The target was a STAS/SEC14 domain-containing protein from Reyranella.

Target sequence: MPLGWTRSDEFGILTVVGQGDVGRRDIEDYLNATVREGTKAHAKLVDVTASNLNLDRDDLESVARTLLEYGIGGGAGPVALVVHGALNIDMAVLLKQRVGPRPFRIFTDPLDARGWLMTLVRPLPPDPTPR

Starting antibody Fv, with heavy (H:) and light (L:) chains each numbered sequentially: VH: QVQLVQSGAEVKKPGSSVKVSCKASGYTFSLSSISWVRQAPGQGLEYLGYISIRFGGPNYNEKFKGRVTITADKSTSTAYMELSSLRSEDTAVYYCARGLNTLLSLNDDSVWGQGTMVTVSS VL: DVVMTQSPLSLPVTLGQPASISCRSSQSLVYNDGYAYLNWFQQRPGQSPRRLIYKVSNRQSGVPDRFSGSGSGTDFTLKISRVEAEDVGVYYCMQELGGLVTFGQGTKLEIK

The predicted pose of the binder on its target:
Amino acid sequence: MPLGWTRSDEFGILTVVGQGDVGRRDIEDYLNATVREGTKAHAKLVDVTASNLNLDRDDLESVARTLLEYGIGGGAGPVALVVHGALNIDMAVLLKQRVGPRPFRIFTDPLDARGWLMTLVRPLPPDPTPR
Amino acid sequence: QVQLVQSGAEVKKPGSSVKVSCKASGYTFSLSSISWVRQAPGQGLEYLGYISIRFGGPNYNEKFKGRVTITADKSTSTAYMELSSLRSEDTAVYYCARGLNTLLSLNDDSVWGQGTMVTVSS
Amino acid sequence: DVVMTQSPLSLPVTLGQPASISCRSSQSLVYNDGYAYLNWFQQRPGQSPRRLIYKVSNRQSGVPDRFSGSGSGTDFTLKISRVEAEDVGVYYCMQELGGLVTFGQGTKLEIK
Repeated sequence: MPLGWTRSDEFGILTVVGQGDVGRRDIEDYLNATVREGTKAHAKLVDVTASNLNLDRDDLESVARTLLEYGIGGGAGPVALVVHGALNIDMAVLLKQRVGPRPFRIFTDPLDARGWLMTLVRPLPPDPTPR
Repeated sequence: QVQLVQSGAEVKKPGSSVKVSCKASGYTFSLSSISWVRQAPGQGLEYLGYISIRFGGPNYNEKFKGRVTITADKSTSTAYMELSSLRSEDTAVYYCARGLNTLLSLNDDSVWGQGTMVTVSS
Repeated sequence: DVVMTQSPLSLPVTLGQPASISCRSSQSLVYNDGYAYLNWFQQRPGQSPRRLIYKVSNRQSGVPDRFSGSGSGTDFTLKISRVEAEDVGVYYCMQELGGLVTFGQGTKLEIK
């Protein structure tokens, strides 16, 4: 599985980690999973520093339209995308230009990405039943 | 082939709500979005919003936010638009449409429902 | 919000003569992919609207070649080279930038 994800209960953050080649299907599967699992509204910390985002032109267009459909329907959380490598950064910039109105920023350091997301989220209210 | 069939005409009192249905056939419902547009008698077209069937999270025209609710039921291939706190100026024909947004769906032809007349009168 | 302004709002035309409808947007309609997302719709009397033109100049399948669109960033034109009786109706420009949709006020085309 080139993309894996873990939710945080404290701040409503979904941490997404990529390994190896990440293609169109992997991105679509991830987006569908957020709807199925109720995490569409979570802030997304997407770390693909160990990944290759080499989408061809048709796949890039398809992914961009899918991300736009996902985002403009409302309820989608902000995205911090962490990438390494000149080709991956170029690909990320092209995706950012096409994804629509939700906050979407590109980083090279996961700590900077998390710091930015923390300025946008509110801590979840405490569980009213002590644990 | 591709069809959108809407529920019948309604007469409503001010302050009430109306819910219009839009049943889709002839294509895979989950692979497209549904938009809602209205037209008051003798007036132009006015966009209400849309819903992604795949991803949910309807997007509304800000003018109607708080009064309009757009939903979909995949099991019946039916989209719905509900408008609350009705006023006389909400009297209009309400249309559902597939493929209105070519930016979201490159090659879909637009298909419109037949329209549903909603009359708001005391 | 993007405001779409059509001109003229009423357009009487003699059969067989050309017709031209202008549409202006308050903002550029050029998306990040380099295309402008401006559409033209036709609504015949008593019918639902249908799309004639998408992305400024592309005719929808089944639309006669007497219809053409042109324009740039904020200024757009629909032309009918020779008006026929079935062209009577209201014509709307529509923008869809970022998935948000706004219609122009409409132009009523009539045969005089």

None of these antibodies was made or assayed, so all structures and binding effects are predictions.

The first variant combined H:Gly57Gln in CDR-H2 with H:Ser105Gly in CDR-H3. H:Gly57 had formed a backbone-to-backbone hydrogen bond with target Gly74, while H:Ser105 had only grazed target Arg65. The calculation strongly disfavored the pair, and the starting design remained the parent sequence. No reliable binding pose emerged. Glycine allows backbone angles that glutamine resists, so CDR-H2 may have been distorted, but this variant could not separate the two mutations.

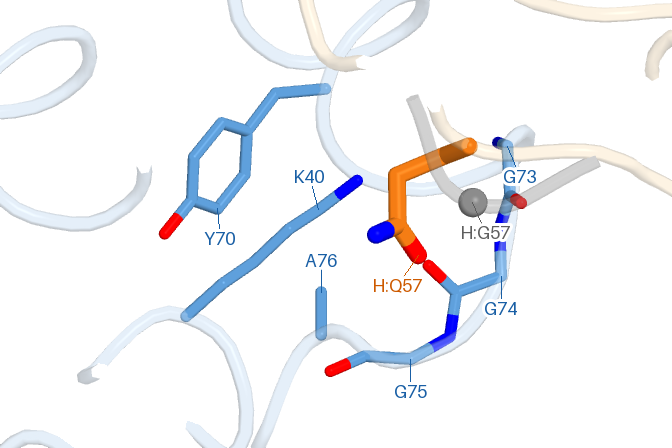
H:Gly57Gln laid onto the parent's pose near target Lys40, Tyr70 and Gly73 to Ala76, with the old residue gray, the new one orange and the target blue. Here and below, any dashes link polar atoms that lie close in one sampled model; only those that persist from model to model count as bonds in the text.

H:Leu104Tyr replaced a CDR-H3 leucine that packed against target Leu68 and Glu69. Computed binding went down. The complex could not be modelled with confidence, perhaps because a longer, flat ring with a polar tip fitted this helix surface less well than a branched aliphatic group.

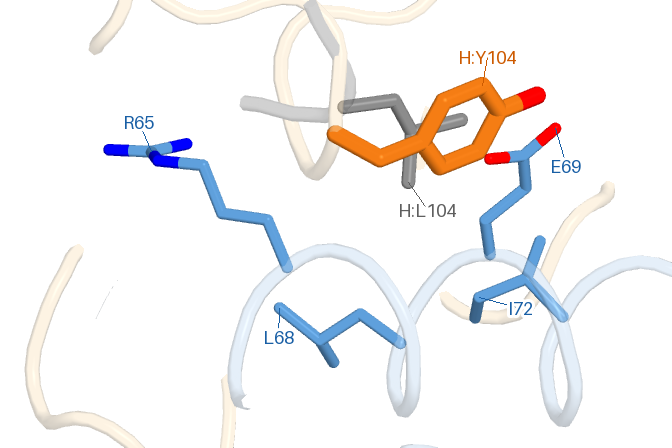
H:Leu104Tyr with target Arg65, Leu68, Glu69 and Ile72.

In CDR-L3, L:Gly99Asp added an acidic side chain where glycine had made slight contact with target Ile72. The variant scored below the parent sequence. The aspartate packed against that isoleucine, but L:Tyr31 lost its packing on target Arg98 and its hydrogen bond to that residue's backbone. A charge beside a hydrophobic side chain was probably poor compensation.

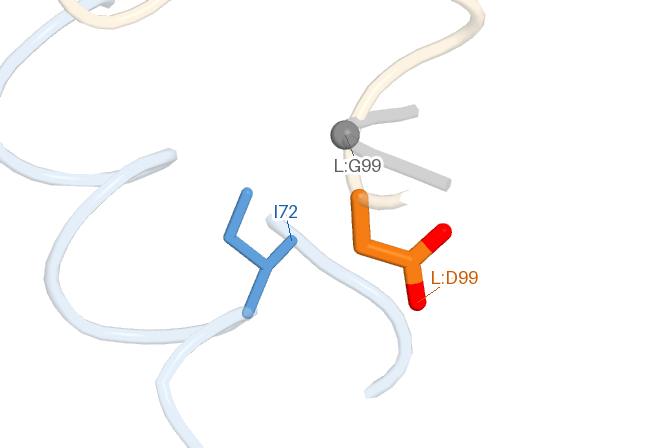
L:Gly99Asp beside target Ile72.

L:Asn32Leu changed a CDR-L1 residue that lay against target Gln97 and hydrogen-bonded to its backbone. The predicted effect was strongly negative, and no dependable pose was found. Leucine is close to asparagine in size but has no side-chain hydrogen-bonding group, which suggested that the amide mattered.

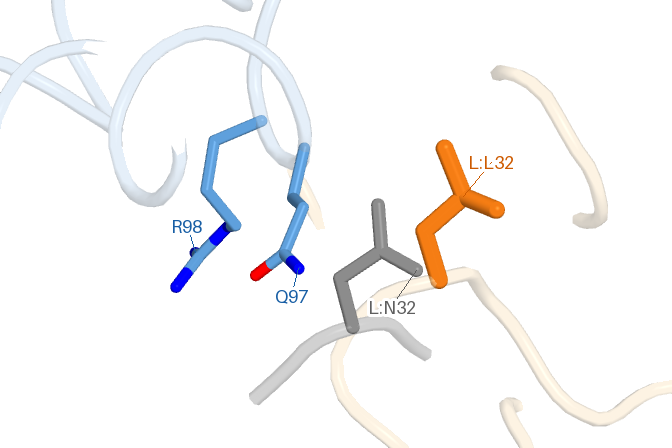
L:Asn32Leu with target Gln97 and Arg98.

Next came H:Pro58Met, at a CDR-H2 proline that only brushed target Gly73. Computed binding went up sharply, and this variant became the parent sequence. Methionine made just glancing contact with target Ile72 and Gly73. Meanwhile, H:Asn59 lost its hydrogen bond to the backbone of target Ile72, and L:Tyr31 stopped packing against target Arg98. These contacts did not explain the gain; removing the rigid proline ring may have let the loop settle better.

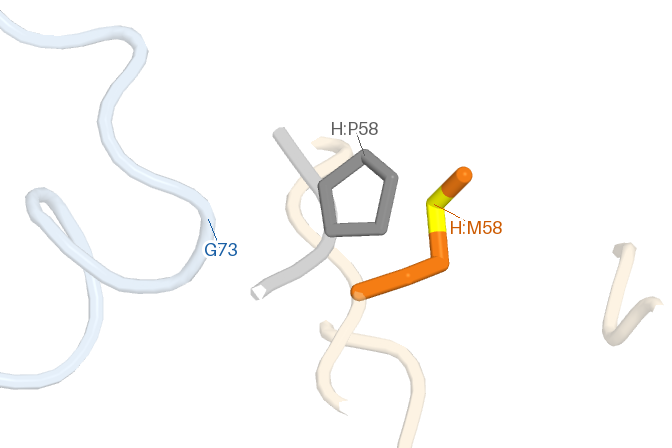
H:Pro58Met beside target Gly73.

H:Met58Thr was then paired with H:Leu103Arg. The methionine had skimmed target Ile72 and Gly73, and the CDR-H3 leucine had rested on target Leu68. Together the mutations were disfavored by the calculation. Threonine grazed only target Gly73, arginine kept the packing on target Leu68, and H:Arg54 gained contact with target Thr66. Either mutation could have caused the decline.

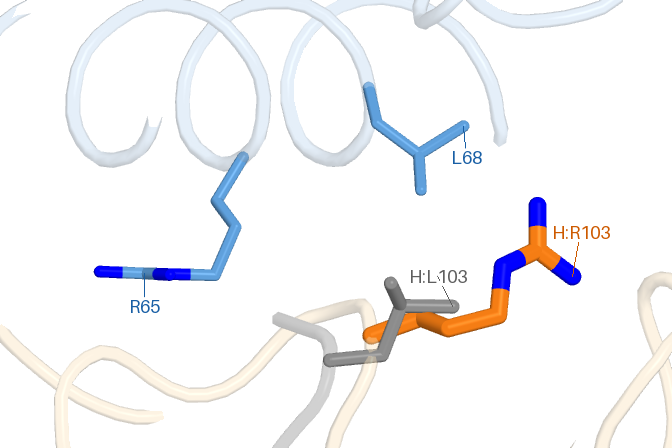
H:Leu103Arg with target Arg65 and Leu68.

H:Arg54Phe replaced the CDR-H2 arginine that formed a salt bridge with target Glu69. It scored far below the parent sequence, with no trustworthy pose. Phenylalanine offers a carboxylate neither a positive charge nor a hydrogen bond donor, so loss of the bridge was the likely cause.

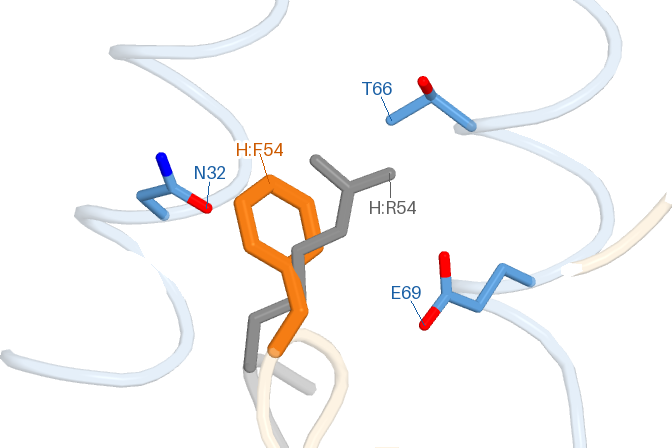
H:Arg54Phe laid onto the parent's pose, with target Asn32, Thr66 and Glu69.

H:Leu103Arg was next tried alone, at the leucine that contacted target Leu68. Its predicted effect was negative. Arginine preserved that contact, but H:Leu106 no longer packed against target Arg65. The arginine's hydrocarbon stem could apparently stand in for leucine, while its charge may have been awkward to accommodate near target Arg65 with the loop otherwise unchanged.

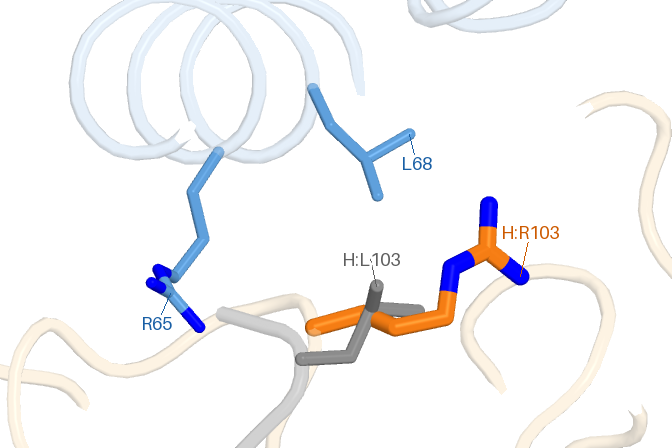
H:Leu103Arg alone, near target Arg65 and Leu68.

With H:Arg54Tyr, the salt-bridge partner of target Glu69 became a hydroxyl-bearing ring. Computed binding dropped steeply. Again the antibody could not be placed reliably, suggesting that a neutral hydrogen bond donor was no substitute for the charged guanidinium group.

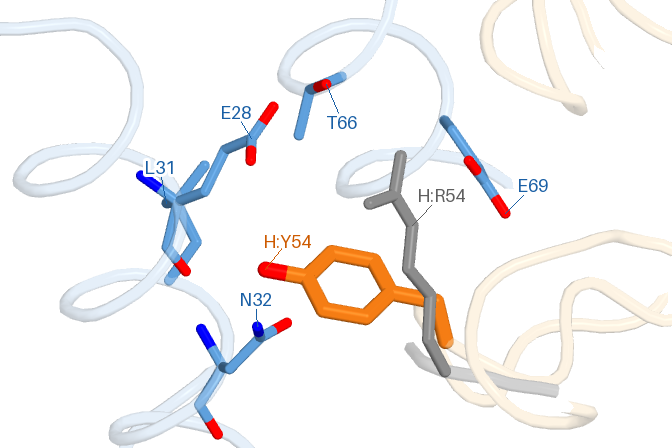
H:Arg54Tyr overlaid on the parent's pose, with target Glu28, Leu31, Asn32, Thr66 and Glu69.

H:Arg54Gly removed the side chain that paired with target Glu69 altogether. This was heavily disfavored by the calculation and yielded no convincing complex. Since the smallest residue fared badly just as the aromatics had, the missing arginine interaction explained the series better than crowding did.

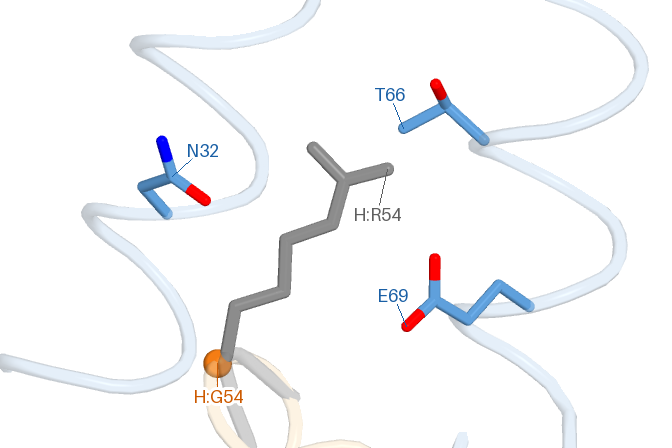
H:Arg54Gly on the parent's pose, with target Asn32, Thr66 and Glu69.

Another variant joined H:Arg54Phe to L:Asp33Tyr. The arginine had bridged to target Glu69, while the CDR-L1 aspartate had packed against target Arg98 and sat near the like charge of target Glu61. The pair scored far below the parent sequence, and its pose was uncertain. Any relief of repulsion evidently failed to offset the loss of the arginine, and the tyrosine's own effect remained unknown.

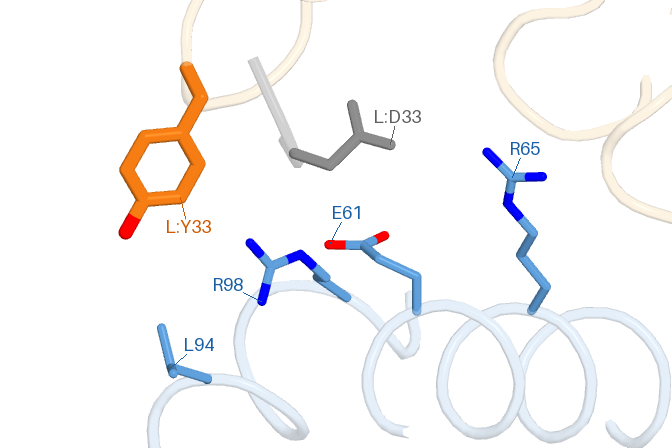
L:Asp33Tyr laid onto the parent's pose, with target Glu61, Arg65, Leu94 and Arg98.

H:Leu104Lys was introduced together with L:Tyr35Trp. The leucine had nestled against target Leu68, Glu69 and Ile72, whereas the CDR-L1 tyrosine had no consistent target contact. The predicted effect was large and negative. Lysine gave up the leucine's packing and only grazed target Arg65, and tryptophan found no steady partner. The lost hydrophobic contact was a plausible cause, though this variant did not isolate it.

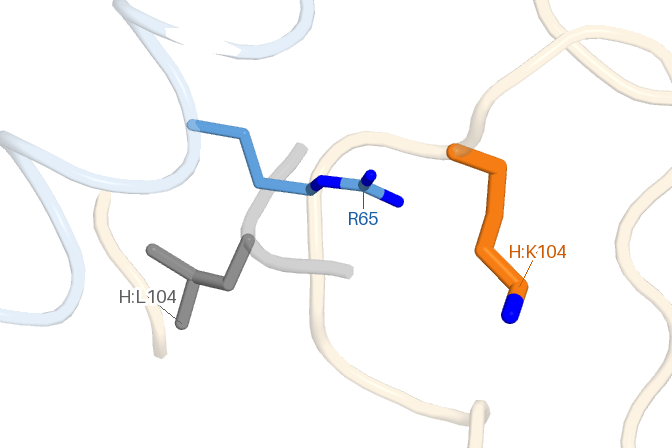
H:Leu104Lys near target Arg65, with the parent antibody laid onto the variant's pose.

L:Tyr37Phe removed the hydroxyl from another CDR-L1 tyrosine with no lasting target contact. Computed binding was essentially unchanged, and the mutation was not kept. Phenylalanine likewise made no steady contact, although L:Tyr31 regained its packing against target Arg98. The hydroxyl appeared dispensable.

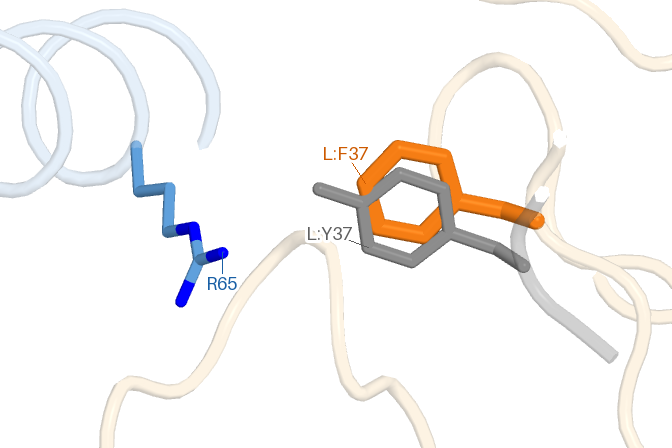
L:Tyr37Phe with target Arg65.

H:Leu104Lys was then made on its own, placing a charge where leucine met target Leu68, Glu69 and Ile72. The calculation disfavored it by a wide margin and gave no reliable pose. Lysine was therefore damaging without the tryptophan. Despite the nearby glutamate, this patch seemed to prefer a compact hydrophobic residue, consistent with the H:Leu104Tyr result.

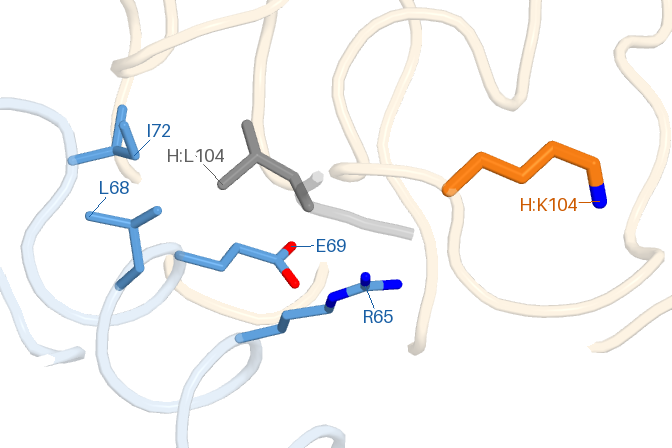
H:Leu104Lys placed on the parent's pose, with target Arg65, Leu68, Glu69 and Ile72.

L:Tyr37Gln exchanged the ring, which had no stable contact with the target, for a flexible amide. This variant scored below the parent sequence. Glutamine did not engage the target either, and H:Leu106 lost its packing against target Arg65. Because phenylalanine had been tolerated, the ring may have acted indirectly by supporting neighboring loops.

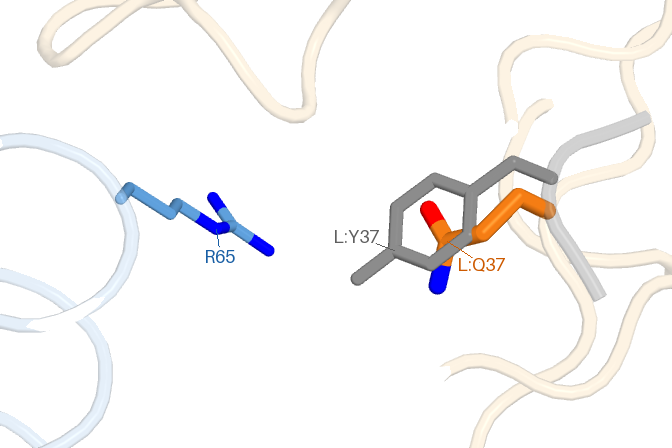
L:Tyr37Gln with target Arg65.

H:Leu103Arg and H:Ser105Gly were combined in CDR-H3, where the leucine lay against target Leu68 and the serine now had no steady target contact. The predicted effect was positive, and both mutations entered the parent sequence. Arginine retained the contact with target Leu68, and the glycine backbone hydrogen-bonded to target Arg65, including its main chain. H:Arg54 gained packing against target Glu69, while H:Leu106 lost its packing against target Arg65.

Since H:Leu103Arg alone had been disfavored in the same parent, glycine made the difference, probably by letting the loop backbone approach the helix. It was never tried alone, however, and its poor showing alongside H:Gly57Gln left open whether it would help in other settings.

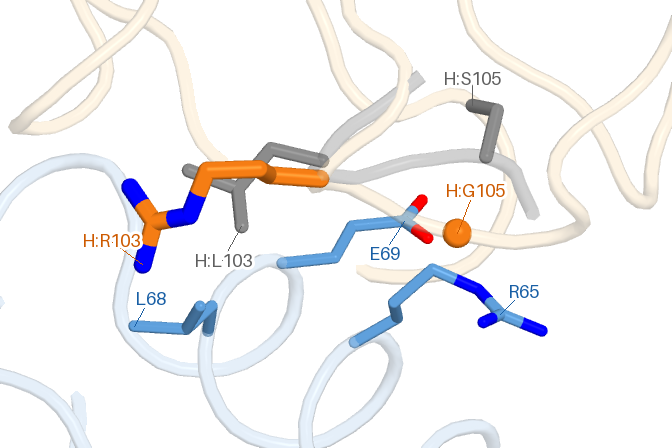
H:Leu103Arg and H:Ser105Gly with target Arg65, Leu68 and Glu69.

H:Leu106Ser shortened a CDR-H3 side chain that by now only brushed target Arg65. It was favored by the calculation and carried forward. Serine made similarly marginal contact, so the contacts offered no explanation. A small polar residue may have suited a position where leucine had little left to pack against.

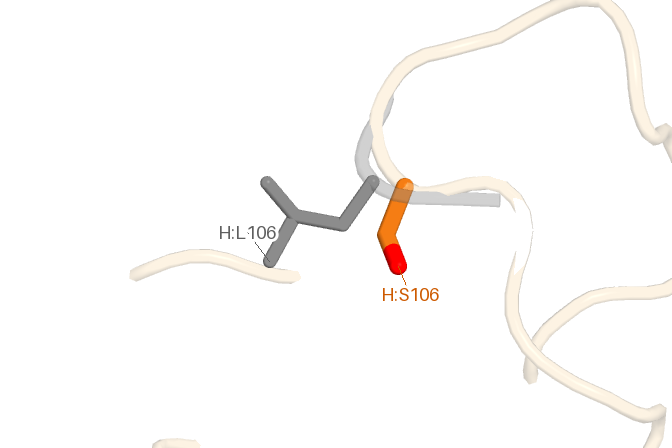
H:Leu106Ser, with no target residue close enough to be drawn.

The best design overall carried H:Pro58Met, H:Leu103Arg, H:Ser105Gly and H:Leu106Ser. It scored far above the starting antibody in predicted binding, and its interface was modelled with confidence.

Final sequence: VH: QVQLVQSGAEVKKPGSSVKVSCKASGYTFSLSSISWVRQAPGQGLEYLGYISIRFGGMNYNEKFKGRVTITADKSTSTAYMELSSLRSEDTAVYYCARGLNTRLGSNDDSVWGQGTMVTVSS VL: DVVMTQSPLSLPVTLGQPASISCRSSQSLVYNDGYAYLNWFQQRPGQSPRRLIYKVSNRQSGVPDRFSGSGSGTDFTLKISRVEAEDVGVYYCMQELGGLVTFGQGTKLEIK

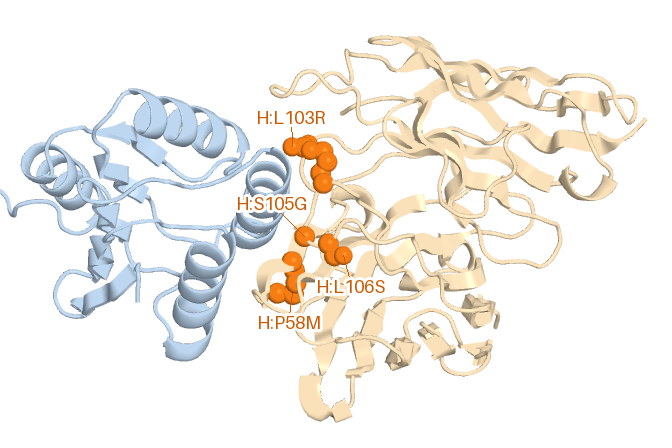
The whole final complex, with the target pale blue, the antibody pale orange and the side chains that differ from the start as orange spheres.

Taken together, the predictions favored a binder built around the target stretch from Arg65 to Ile72. They called for a positive charge at H:Arg54 to pair with target Glu69, and a branched hydrophobic side chain at H:Leu104 against target Leu68, Glu69 and Ile72. On the light chain, they preferred the small amide of L:Asn32 beside target Gln97. The final model also used the rings of H:Tyr50 on target Ile72, H:Phe55 on target Leu31, Thr66, Glu69 and Tyr70, and L:Tyr31 on target Arg98, plus a hydrogen bond from H:Ser52 to target Glu69, although these positions were never varied.

Around that core, the calculations favored methionine over proline at H:58, glycine at H:105 together with arginine at H:103, a small polar residue at H:106 in that altered loop, and an aromatic ring at L:37. They argued against replacing H:Arg54, putting tyrosine or lysine at H:104, introducing H:Arg103 without H:Gly105, or placing leucine at L:32 or aspartate at L:99. Less directly, they also supported leaving H:Gly57 in place.